Designing a minibinder against a Pseudomonas surface-adhesin E family protein

A tyrosine held between two prolines stands on an exposed loop of the target, a surface-adhesin E family protein from Pseudomonas. Beside that loop lie a greasy helix and the face of a sheet, and a 70-residue minibinder is modelled against all three. The mutants below are each compared with the best design so far, called the template. Structures and binding effects alike are computed here; nothing has been measured.

Target sequence: MSTKGAIRTDAGRYEVWFKIDSPLPPICRGNAFARSPADSVICESEKRSKTESSLSYYEINCARGTSRITQSIDYNFEGEVITQSDNESAKWTRPYPDSIGEGLNRLFCEKRD

Starting minibinder: MSASDELYEFIKRLLESLGINVENIVRVRFTPDGSSILVYFENSDGSRRYVELDLNMTPKEIKKAFDKYQ

Backbone model:
């Protein structure tokens, strides 16, 4: 699992980084000494090209019931950024009733009182 | 408990409530534009597959999405 911080604002908003990790690529699992030289090359290539962790900056406006993501960063297994997006103008959206998004908003907004 | 842990547990509980096997879930993430959640499963051979859940999906639509992947 990953680490991150959650920041609650005075405007009834939550701002939180989601960090989500992935296990090693399948070719990299197991005993490295038993791995063929060709598979070791593939493993090292995949460690650079595949995402190990993703961070998303989630903003929730609890008063309005809306949310958005304004930043997303993917890191590979070598700690390098391989993709990154930043959209400070991302549209605020209100999830449909009885949807996944509505459930998520409730999850974080009902923790405040 | 971190927000990432809460997202993971929320998705697991939601899928369990729909009768979907969650034992092989290895990753849950947002798409970069924030419109969907990707749920990654690990097959017994170590390979991965994923199901994309649009945030506006209802429980019925979620279950239908998983029927494709059996």
């Amino acid at each position: 699992m990953s680490t991150k911080g959650a920041i609650r604002t005075d405007a009834g908003r939550y701002e939180v980084w989601f960090k989500i990790d992935s296990p090693l690529p399948p070719i990299c699992r197991g005993n490295a000494f038993a791995r063929s030289p060709a598979d070791s090359v593939i493993c090292e290539s995949e460690k650079r090209s595949k995402t190990e962790s993703s961070l998303s900056y989630y903003e929730i406006n609890c008063a309005r019931g809306t949310s958005r993501i304004t930043q997303s960063i993917d890191y590979n297994f070598e700690g390098e950024v391989i993709t990154q997006s930043d959209n400070e103008s991302a549209k605020w959206t209100r999830p449909y009733p009885d949807s996944i998004g509505e459930g998520l908003n409730r999850l974080f907004c009902e923790k405040r009182d | 408990m971190s927000a990432s842990d809460e997202l993971y547990e929320f998705i697991k509980r939601l899928l369990e409530s729909l009768g979907i096997n969650v034992e092989n879930i290895v990753r849950v993430r947002f798409t970069p534009d924030g419109s969907s959640i990707l749920v990654y499963f690990e097959n017994s051979d170590g390979s991965r597959r994923y199901v994309e859940l649009d945030l506006n999906m209802t429980p019925k639509e979620i279950k239908k999405a998983f029927d494709k992947y059996q």

The loop tyrosine is the target's Y96. The target's helix supplies I100, L104, L107 and F108, and its strands supply F18, I20, S22, S54, Y58 and D74. The starting binder meets them with its first helix (around E6, L7 and F10), its first strand (V26 to F30) and a loop (L55 to M57).

For the I37M/N56E mutant, indicate the direction of any change in predicted binding to the target.

Result: Downward; binding is predicted to deteriorate, and the template stays as it was. Binder N56 sits in the loop facing Y96, where its side chain hydrogen-bonds to that residue's backbone and packs against it. I37, on the second strand, only grazes the target's I100 and L104. The mutant has no pose the model trusts, so its new contacts can't be read. One likely reason is that glutamate puts a negative charge where a compact, neutral amide had fitted, but the two mutations are not separated.

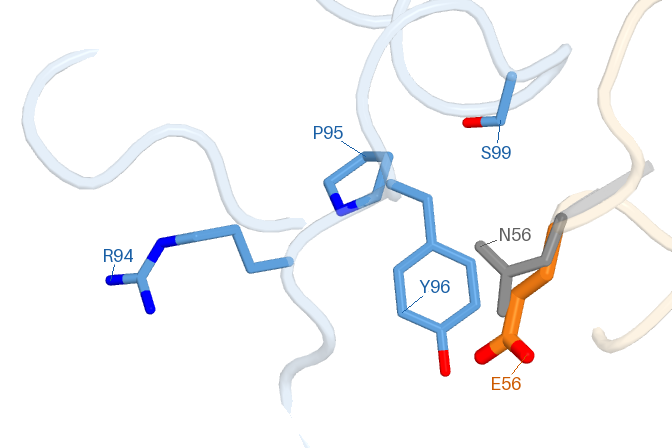
N56E on the binder, old side chain gray and new one orange, with the target's R94, P95, Y96 and S99 in blue. Throughout, dashed lines are the polar contacts of just the one model drawn; the text counts only contacts that most of the models share.

If the V28A/S35D mutant were made, would it lose its predicted grip on the target?

Result: Yes, its grip is expected to loosen, and the template is kept. Binder V28, on the first strand, lightly touches the target's I20. S35 lies in a loop with no steady contact of its own. The model can't settle on a reliable placement for the mutant. Alanine is smaller than valine and offers I20 less greasy surface, which may be part of the loss; what S35D adds is unknown.

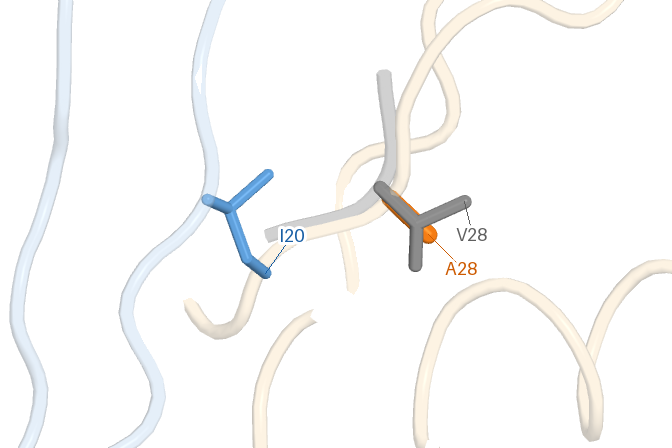
V28A laid onto the earlier design's pose, with the target's I20.

Does S2D/F10L undermine what the template already does well against the target?

Result: Yes, the prediction is that it does, and the template is unchanged. Binder F10, on the first helix, packs on the target's G103, L104 and L107, while S2 at the chain's start makes only slight contact with the target's K4. No dependable pose emerges for the mutant. Leucine is greasy too, but it lacks the flat aromatic ring of phenylalanine, and that may matter on this helix. An aspartate near a lysine would not look harmful by charge alone, yet the pair can't be split.

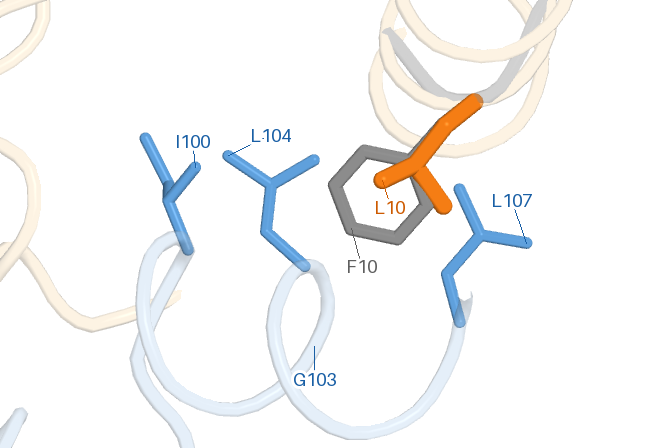
F10L laid onto the earlier design's pose, with the target's I100, G103, L104 and L107.

Would D5I/V26R disrupt predicted binding to the target?

Result: Yes, binding is predicted to be disrupted, and the template carries on. V26 opens the binder's first strand and packs on the target's P23. D5, on the first helix, has no steady partner. The mutant's pose is too uncertain to interpret. Swapping a small greasy side chain for a long charged one is a poor match for a proline, which is a plausible reason, though D5I may also contribute.

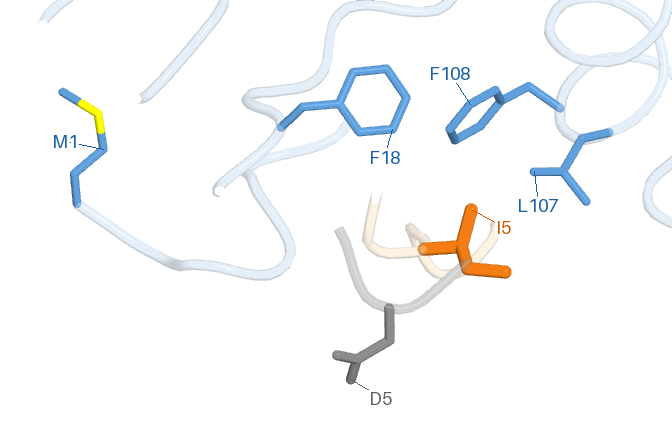
D5I on the binder's first helix, with the target's M1, F18, L107 and F108.

I'm planning to introduce E6V/R29F. What happens to predicted binding?

Result: Binding is expected to decrease, and the template remains. Both binder residues are charged and both have a partner: E6 forms a salt bridge with the target's K111 and packs on F108, while R29, on the first strand, forms one with the target's D74, hydrogen-bonds to S54 and packs on I20. The model gives the mutant no convincing pose. Phenylalanine can't pair with D74, which may explain some of the loss, but the result belongs to both mutations together.

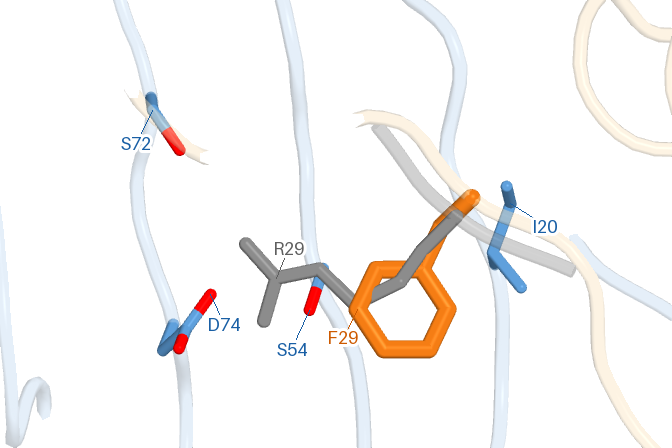
R29F laid onto the earlier design's pose, with the target's I20, S54, S72 and D74.

For the S4Q/N56M mutant, which way does predicted binding move?

Result: Downward, so the template is retained. Binder S4, near the start of the first helix, hydrogen-bonds through its side chain to the backbone of the target's K19. N56 again is the residue on Y96. Neither contact can be followed into the mutant, whose placement isn't reliable. Methionine is greasy and can't replace the amide's hydrogen bond to the Y96 backbone, a likely cost; the share owed to S4Q is open.

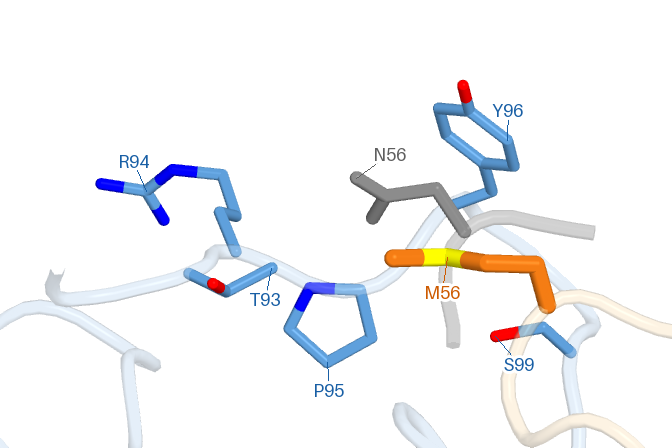
N56M on the binder, with the target's T93, R94, P95, Y96 and S99.

If the R27H mutant were made, would it lose its predicted grip on the target?

Result: No, its grip is predicted to tighten, and by a large margin; H27 enters the template. Position 27 is on the binder's first strand. The arginine packs on the target's I20, S22 and T51 and hydrogen-bonds to S22 and S54. The histidine keeps the packing on I20 and the hydrogen bond to S22, and drops the rest. Fewer contacts with a better prediction means the contact list doesn't explain the gain. A shorter, less strongly charged side chain may simply suit this patch better.

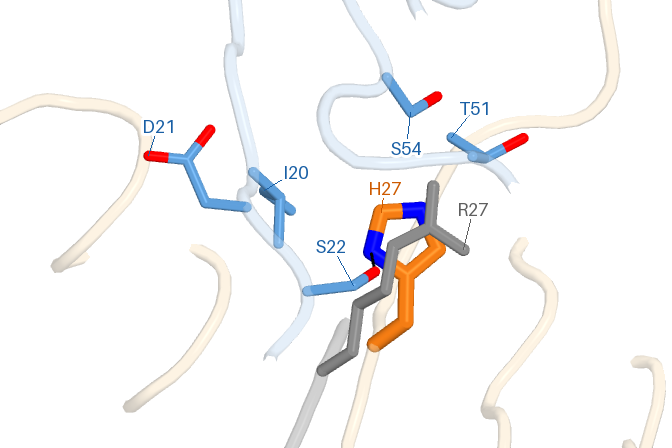
R27H on the binder's first strand, with the target's I20, D21, S22, T51 and S54.

Does N56Y undermine what the template already does well against the target?

Result: Yes, severely, according to the prediction, and the template with H27 stands. This time N56 changes alone, so the loss belongs to this position. The asparagine's hydrogen bond to the Y96 backbone and its packing there give way to a pose the model can't vouch for. Tyrosine is much bulkier than asparagine, and there may be no room for it against the target's loop.

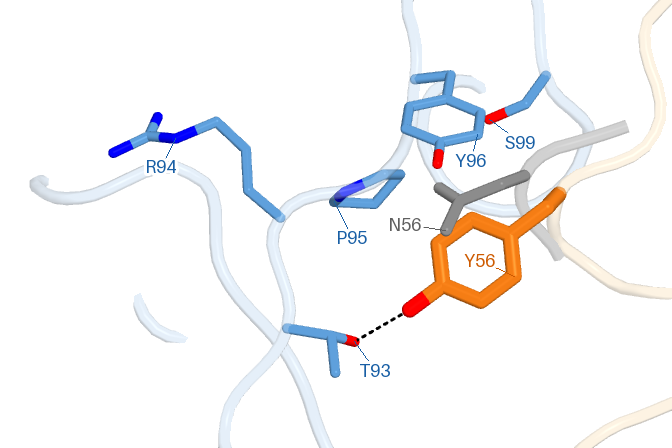
N56Y on the binder, with the target's T93, R94, P95, Y96 and S99.

Would M1Q/F10Y disrupt predicted binding to the target?

Result: No, it is predicted to enhance binding, and both mutations join the template. Y10 keeps all the packing F10 had on the target's G103, L104 and L107, and its side chain adds a hydrogen bond to the backbone of I100. An aromatic ring with a polar hydroxyl probably serves this spot on the first helix better than the ring alone. Residue 1 brushes the target's T3 before and after, losing only a faint touch on K4, so it looks like the lesser contributor, though this isn't tested.

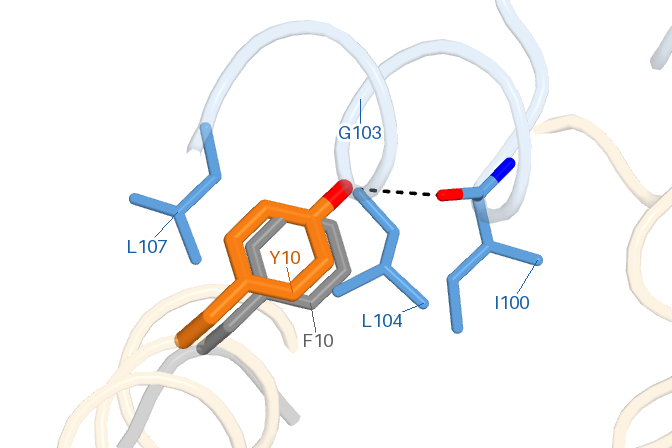
F10Y on the binder's first helix, with the target's I100, G103, L104 and L107.

I'm planning to introduce V28I. What happens to predicted binding?

Result: Binding is expected to stay about where it is, and the template is not replaced. Valine and isoleucine both pack on the target's I20, one greasy side chain for a slightly larger one. Elsewhere, binder Y8 begins to pack on I20 while H27 loses a hydrogen bond to the target's S54. These small shifts may offset each other.

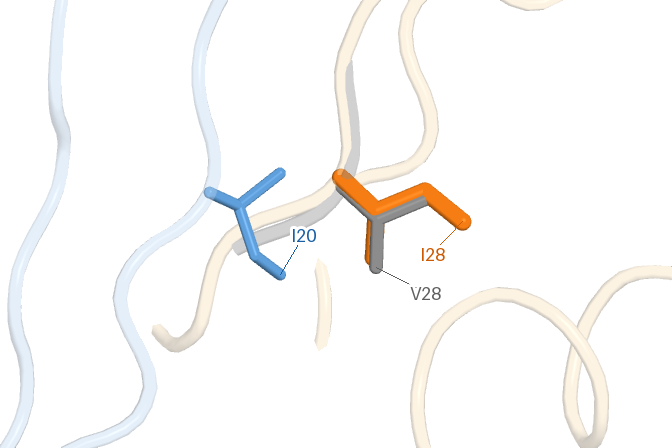
V28I on the binder's first strand, with the target's I20.

For the G46S/N56S mutant, is the predicted change in binding upward, downward or neither?

Result: Downward, and steeply, so the template holds. Binder G46, on the third strand, only skims the target's P26, while N56 has its bond and packing at Y96. The model finds no trustworthy pose for the mutant. Serine is polar but shorter than asparagine and has no amide, so it may not reach the same contact. G46S could also share the blame.

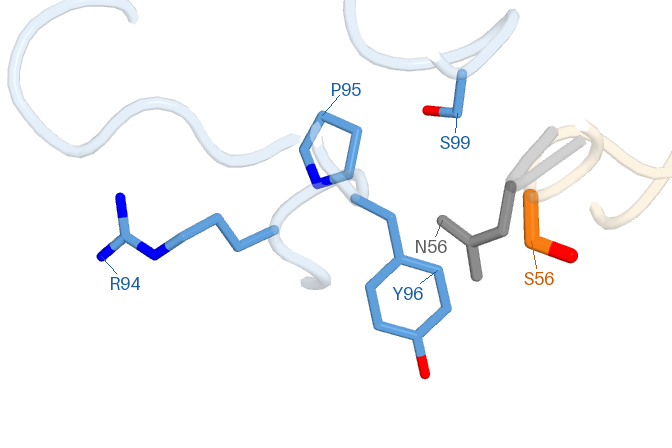
N56S on the binder, with the target's R94, P95, Y96 and S99.

If the H27Y/M57Y mutant were made, would it lose its predicted grip on the target?

Result: No, its grip is predicted to stay much the same, and the template is kept as it was. Y27 packs on the target's I20, D21 and S22 but gives up the histidine's hydrogen bonds to S22 and S54. Binder R29 and R48 pick up hydrogen bonds to S54 and S22, while Y10 loses its packing on L107. At position 57, in the loop, the hydrogen bond runs backbone to backbone with the target's I100, and it survives the new side chain. The gains and losses seem to balance.

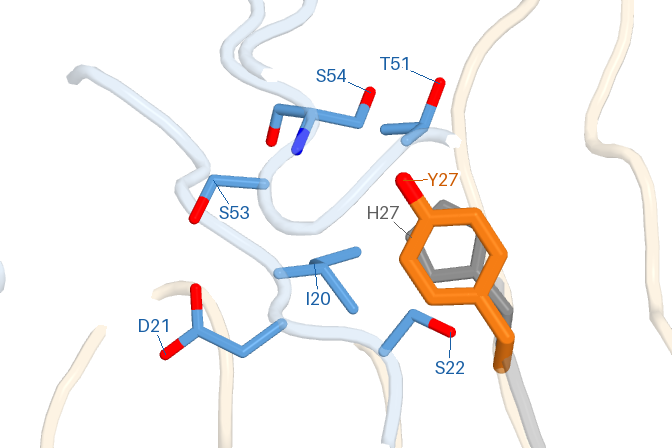
H27Y on the binder, with the target's I20, D21, S22, T51, S53 and S54.

Does E6L/V26I undermine what the template already does well against the target?

Result: Yes, the prediction says it does, and the template is unchanged. I26 still packs on the target's P23, as valine did. At position 6, the salt bridge with the target's K111 and the packing on F108 shrink to a light touch on L107 and F108. That thinner contact is the likelier cause, although H27 gains packing on S22, R48 gains a hydrogen bond to the backbone of L24, and the two mutations are never separated.

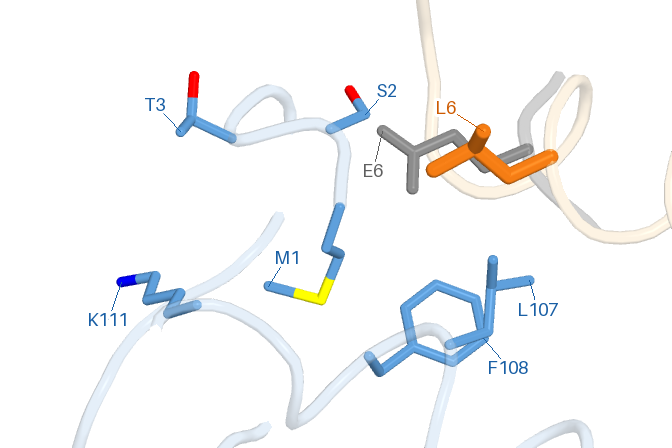
E6L on the binder's first helix, with the target's M1, S2, T3, L107, F108 and K111.

Would R48Q disrupt predicted binding to the target?

Result: Yes, binding is predicted to be disrupted, and the arginine stays in the template. R48, on the binder's third strand, hydrogen-bonds through its side chain to the backbone of the target's P23, despite lying near the target's R29, which has the same charge. The shorter, uncharged glutamine has no steady contact, and H27 loses its bond to S54 as well. Losing the contact at P23 probably costs more than easing the repulsion gains.

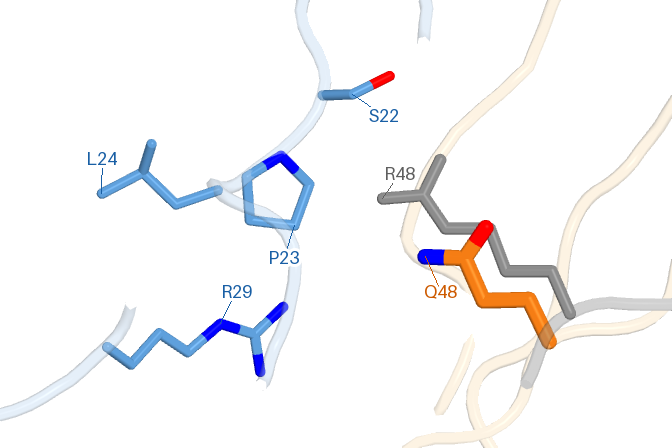
R48Q on the binder's third strand, with the target's S22, P23, L24 and R29.

I'm planning to introduce E6L/F30A. What happens to predicted binding?

Result: Binding is expected to fall sharply, and the template survives. Binder F30, in the middle of the first strand, packs on the target's F18, S56, Y58, I69 and L104, a broad and mostly greasy patch. E6 pairs with K111. The mutant's pose can't be relied on. Alanine is far too small to cover what phenylalanine covers, which is a reasonable explanation, but E6L comes along with it.

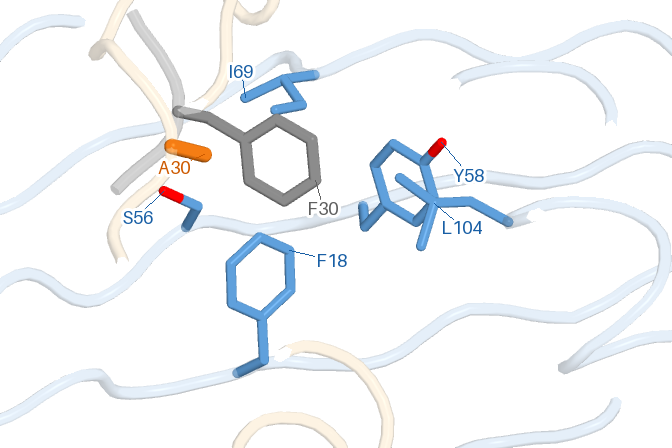
F30A on the binder's first strand, with the target's F18, S56, Y58, I69 and L104.

For the V28I/I62A mutant, indicate the direction of any change in predicted binding.

Result: Upward; binding is predicted to improve, and both mutations enter the template. I28 packs on the target's I20 just as V28 did, and Y8 joins it there. On the binder's second helix, the packing of I62 on the target's I100 shrinks to a slight touch with alanine. R29 and R48 also lose hydrogen bonds, to S72 and to the backbone of P23. The contacts don't account for the gain. V28I alone left this same template about level, so the improvement seems to need I62A, alone or in combination.

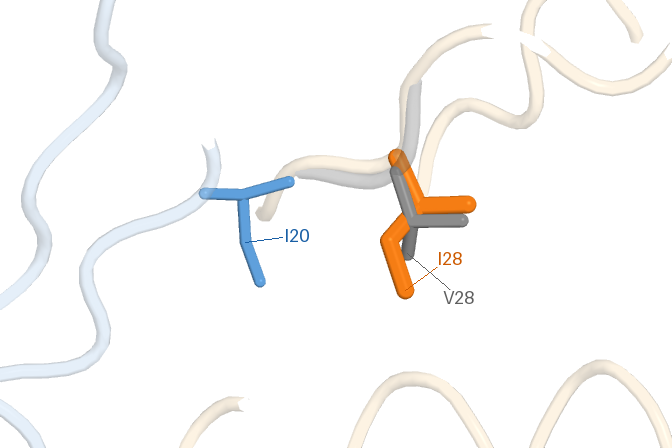
V28I on the binder's first strand, with the target's I20.

If the E6M mutant were made, would it lose its predicted grip on the target?

Result: No, its grip is predicted to stay about the same, and the template keeps E6. Glutamate packs on the target's F108 and forms a salt bridge with K111. Methionine gives up the salt bridge but packs on T3, L107, F108 and K111. The wider greasy contact probably makes up for the lost charge pairing.

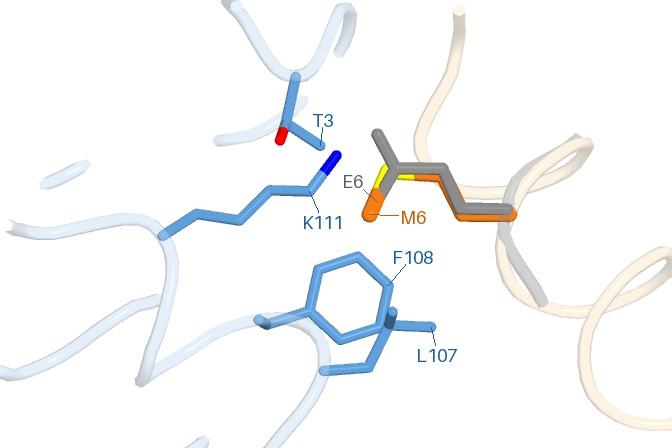
E6M on the binder's first helix, with the target's T3, L107, F108 and K111.

Does E6K/R29K undermine what the template already does well against the target?

Result: No, it is predicted to build on it, and both lysines enter the template. K29 keeps the salt bridge with the target's D74 but not the packing on S54. K6 still packs on F108, yet loses the salt bridge with K111, a residue of its own charge. Y8 stops packing on I20, and one backbone hydrogen bond between L55 and I100 disappears. Nothing in these contacts explains the gain, and the credit can't be divided.

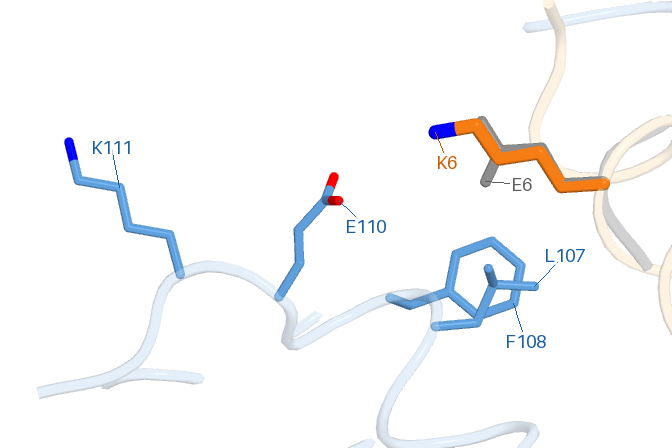
E6K on the binder's first helix, with the target's L107, F108, E110 and K111.

The overall best is therefore this E6K/R29K mutant, which also carries M1Q, F10Y, R27H, V28I and I62A. It is predicted to bind far better than the starting design, with a confident modelled interface.

Final minibinder: QSASDKLYEYIKRLLESLGINVENIVHIKFTPDGSSILVYFENSDGSRRYVELDLNMTPKEAKKAFDKYQ

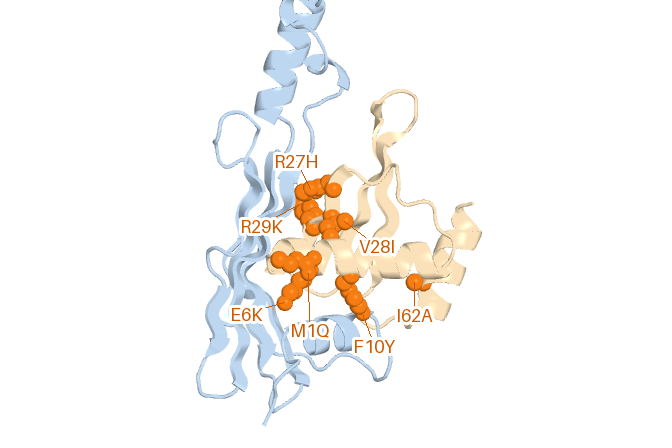
The whole final complex, target pale blue and binder pale orange, with the side chains that differ from the start as orange spheres.

What does this target want from a binder? The predictions favor keeping asparagine at position 56, against Y96. Glutamate, methionine, tyrosine and serine all fare worse there, and tyrosine does so on its own. On the first helix they favor an aromatic residue at position 10 against G103, L104 and L107, with tyrosine's added hydrogen bond a likely bonus. On the first strand, phenylalanine at 30 appears to cover the greasy patch around F18 and Y58, though its one replacement came with a second mutation.

Position 27 has the clearest single gain: histidine over arginine, with tyrosine apparently tolerated. Position 28 wants a greasy side chain larger than alanine for I20. Position 29 seems to want a positive charge facing D74, since both arginine and lysine make that pairing. Position 26 should stay small and greasy against P23; arginine came with a loss, and isoleucine brought no visible advantage. Arginine at 48 is worth keeping, because glutamine alone weakens the prediction.

Position 6 is the least settled. Its salt bridge with K111 looks dispensable, as methionine holds level and lysine arrives with a gain, while valine and leucine appear only in mutants that lose. The advice, then, is to avoid bulk, charge or a lost amide at Y96, avoid shrinking the aromatic residues, and avoid judging a mutation by its number of contacts alone: the large gain at position 27 came with fewer of them.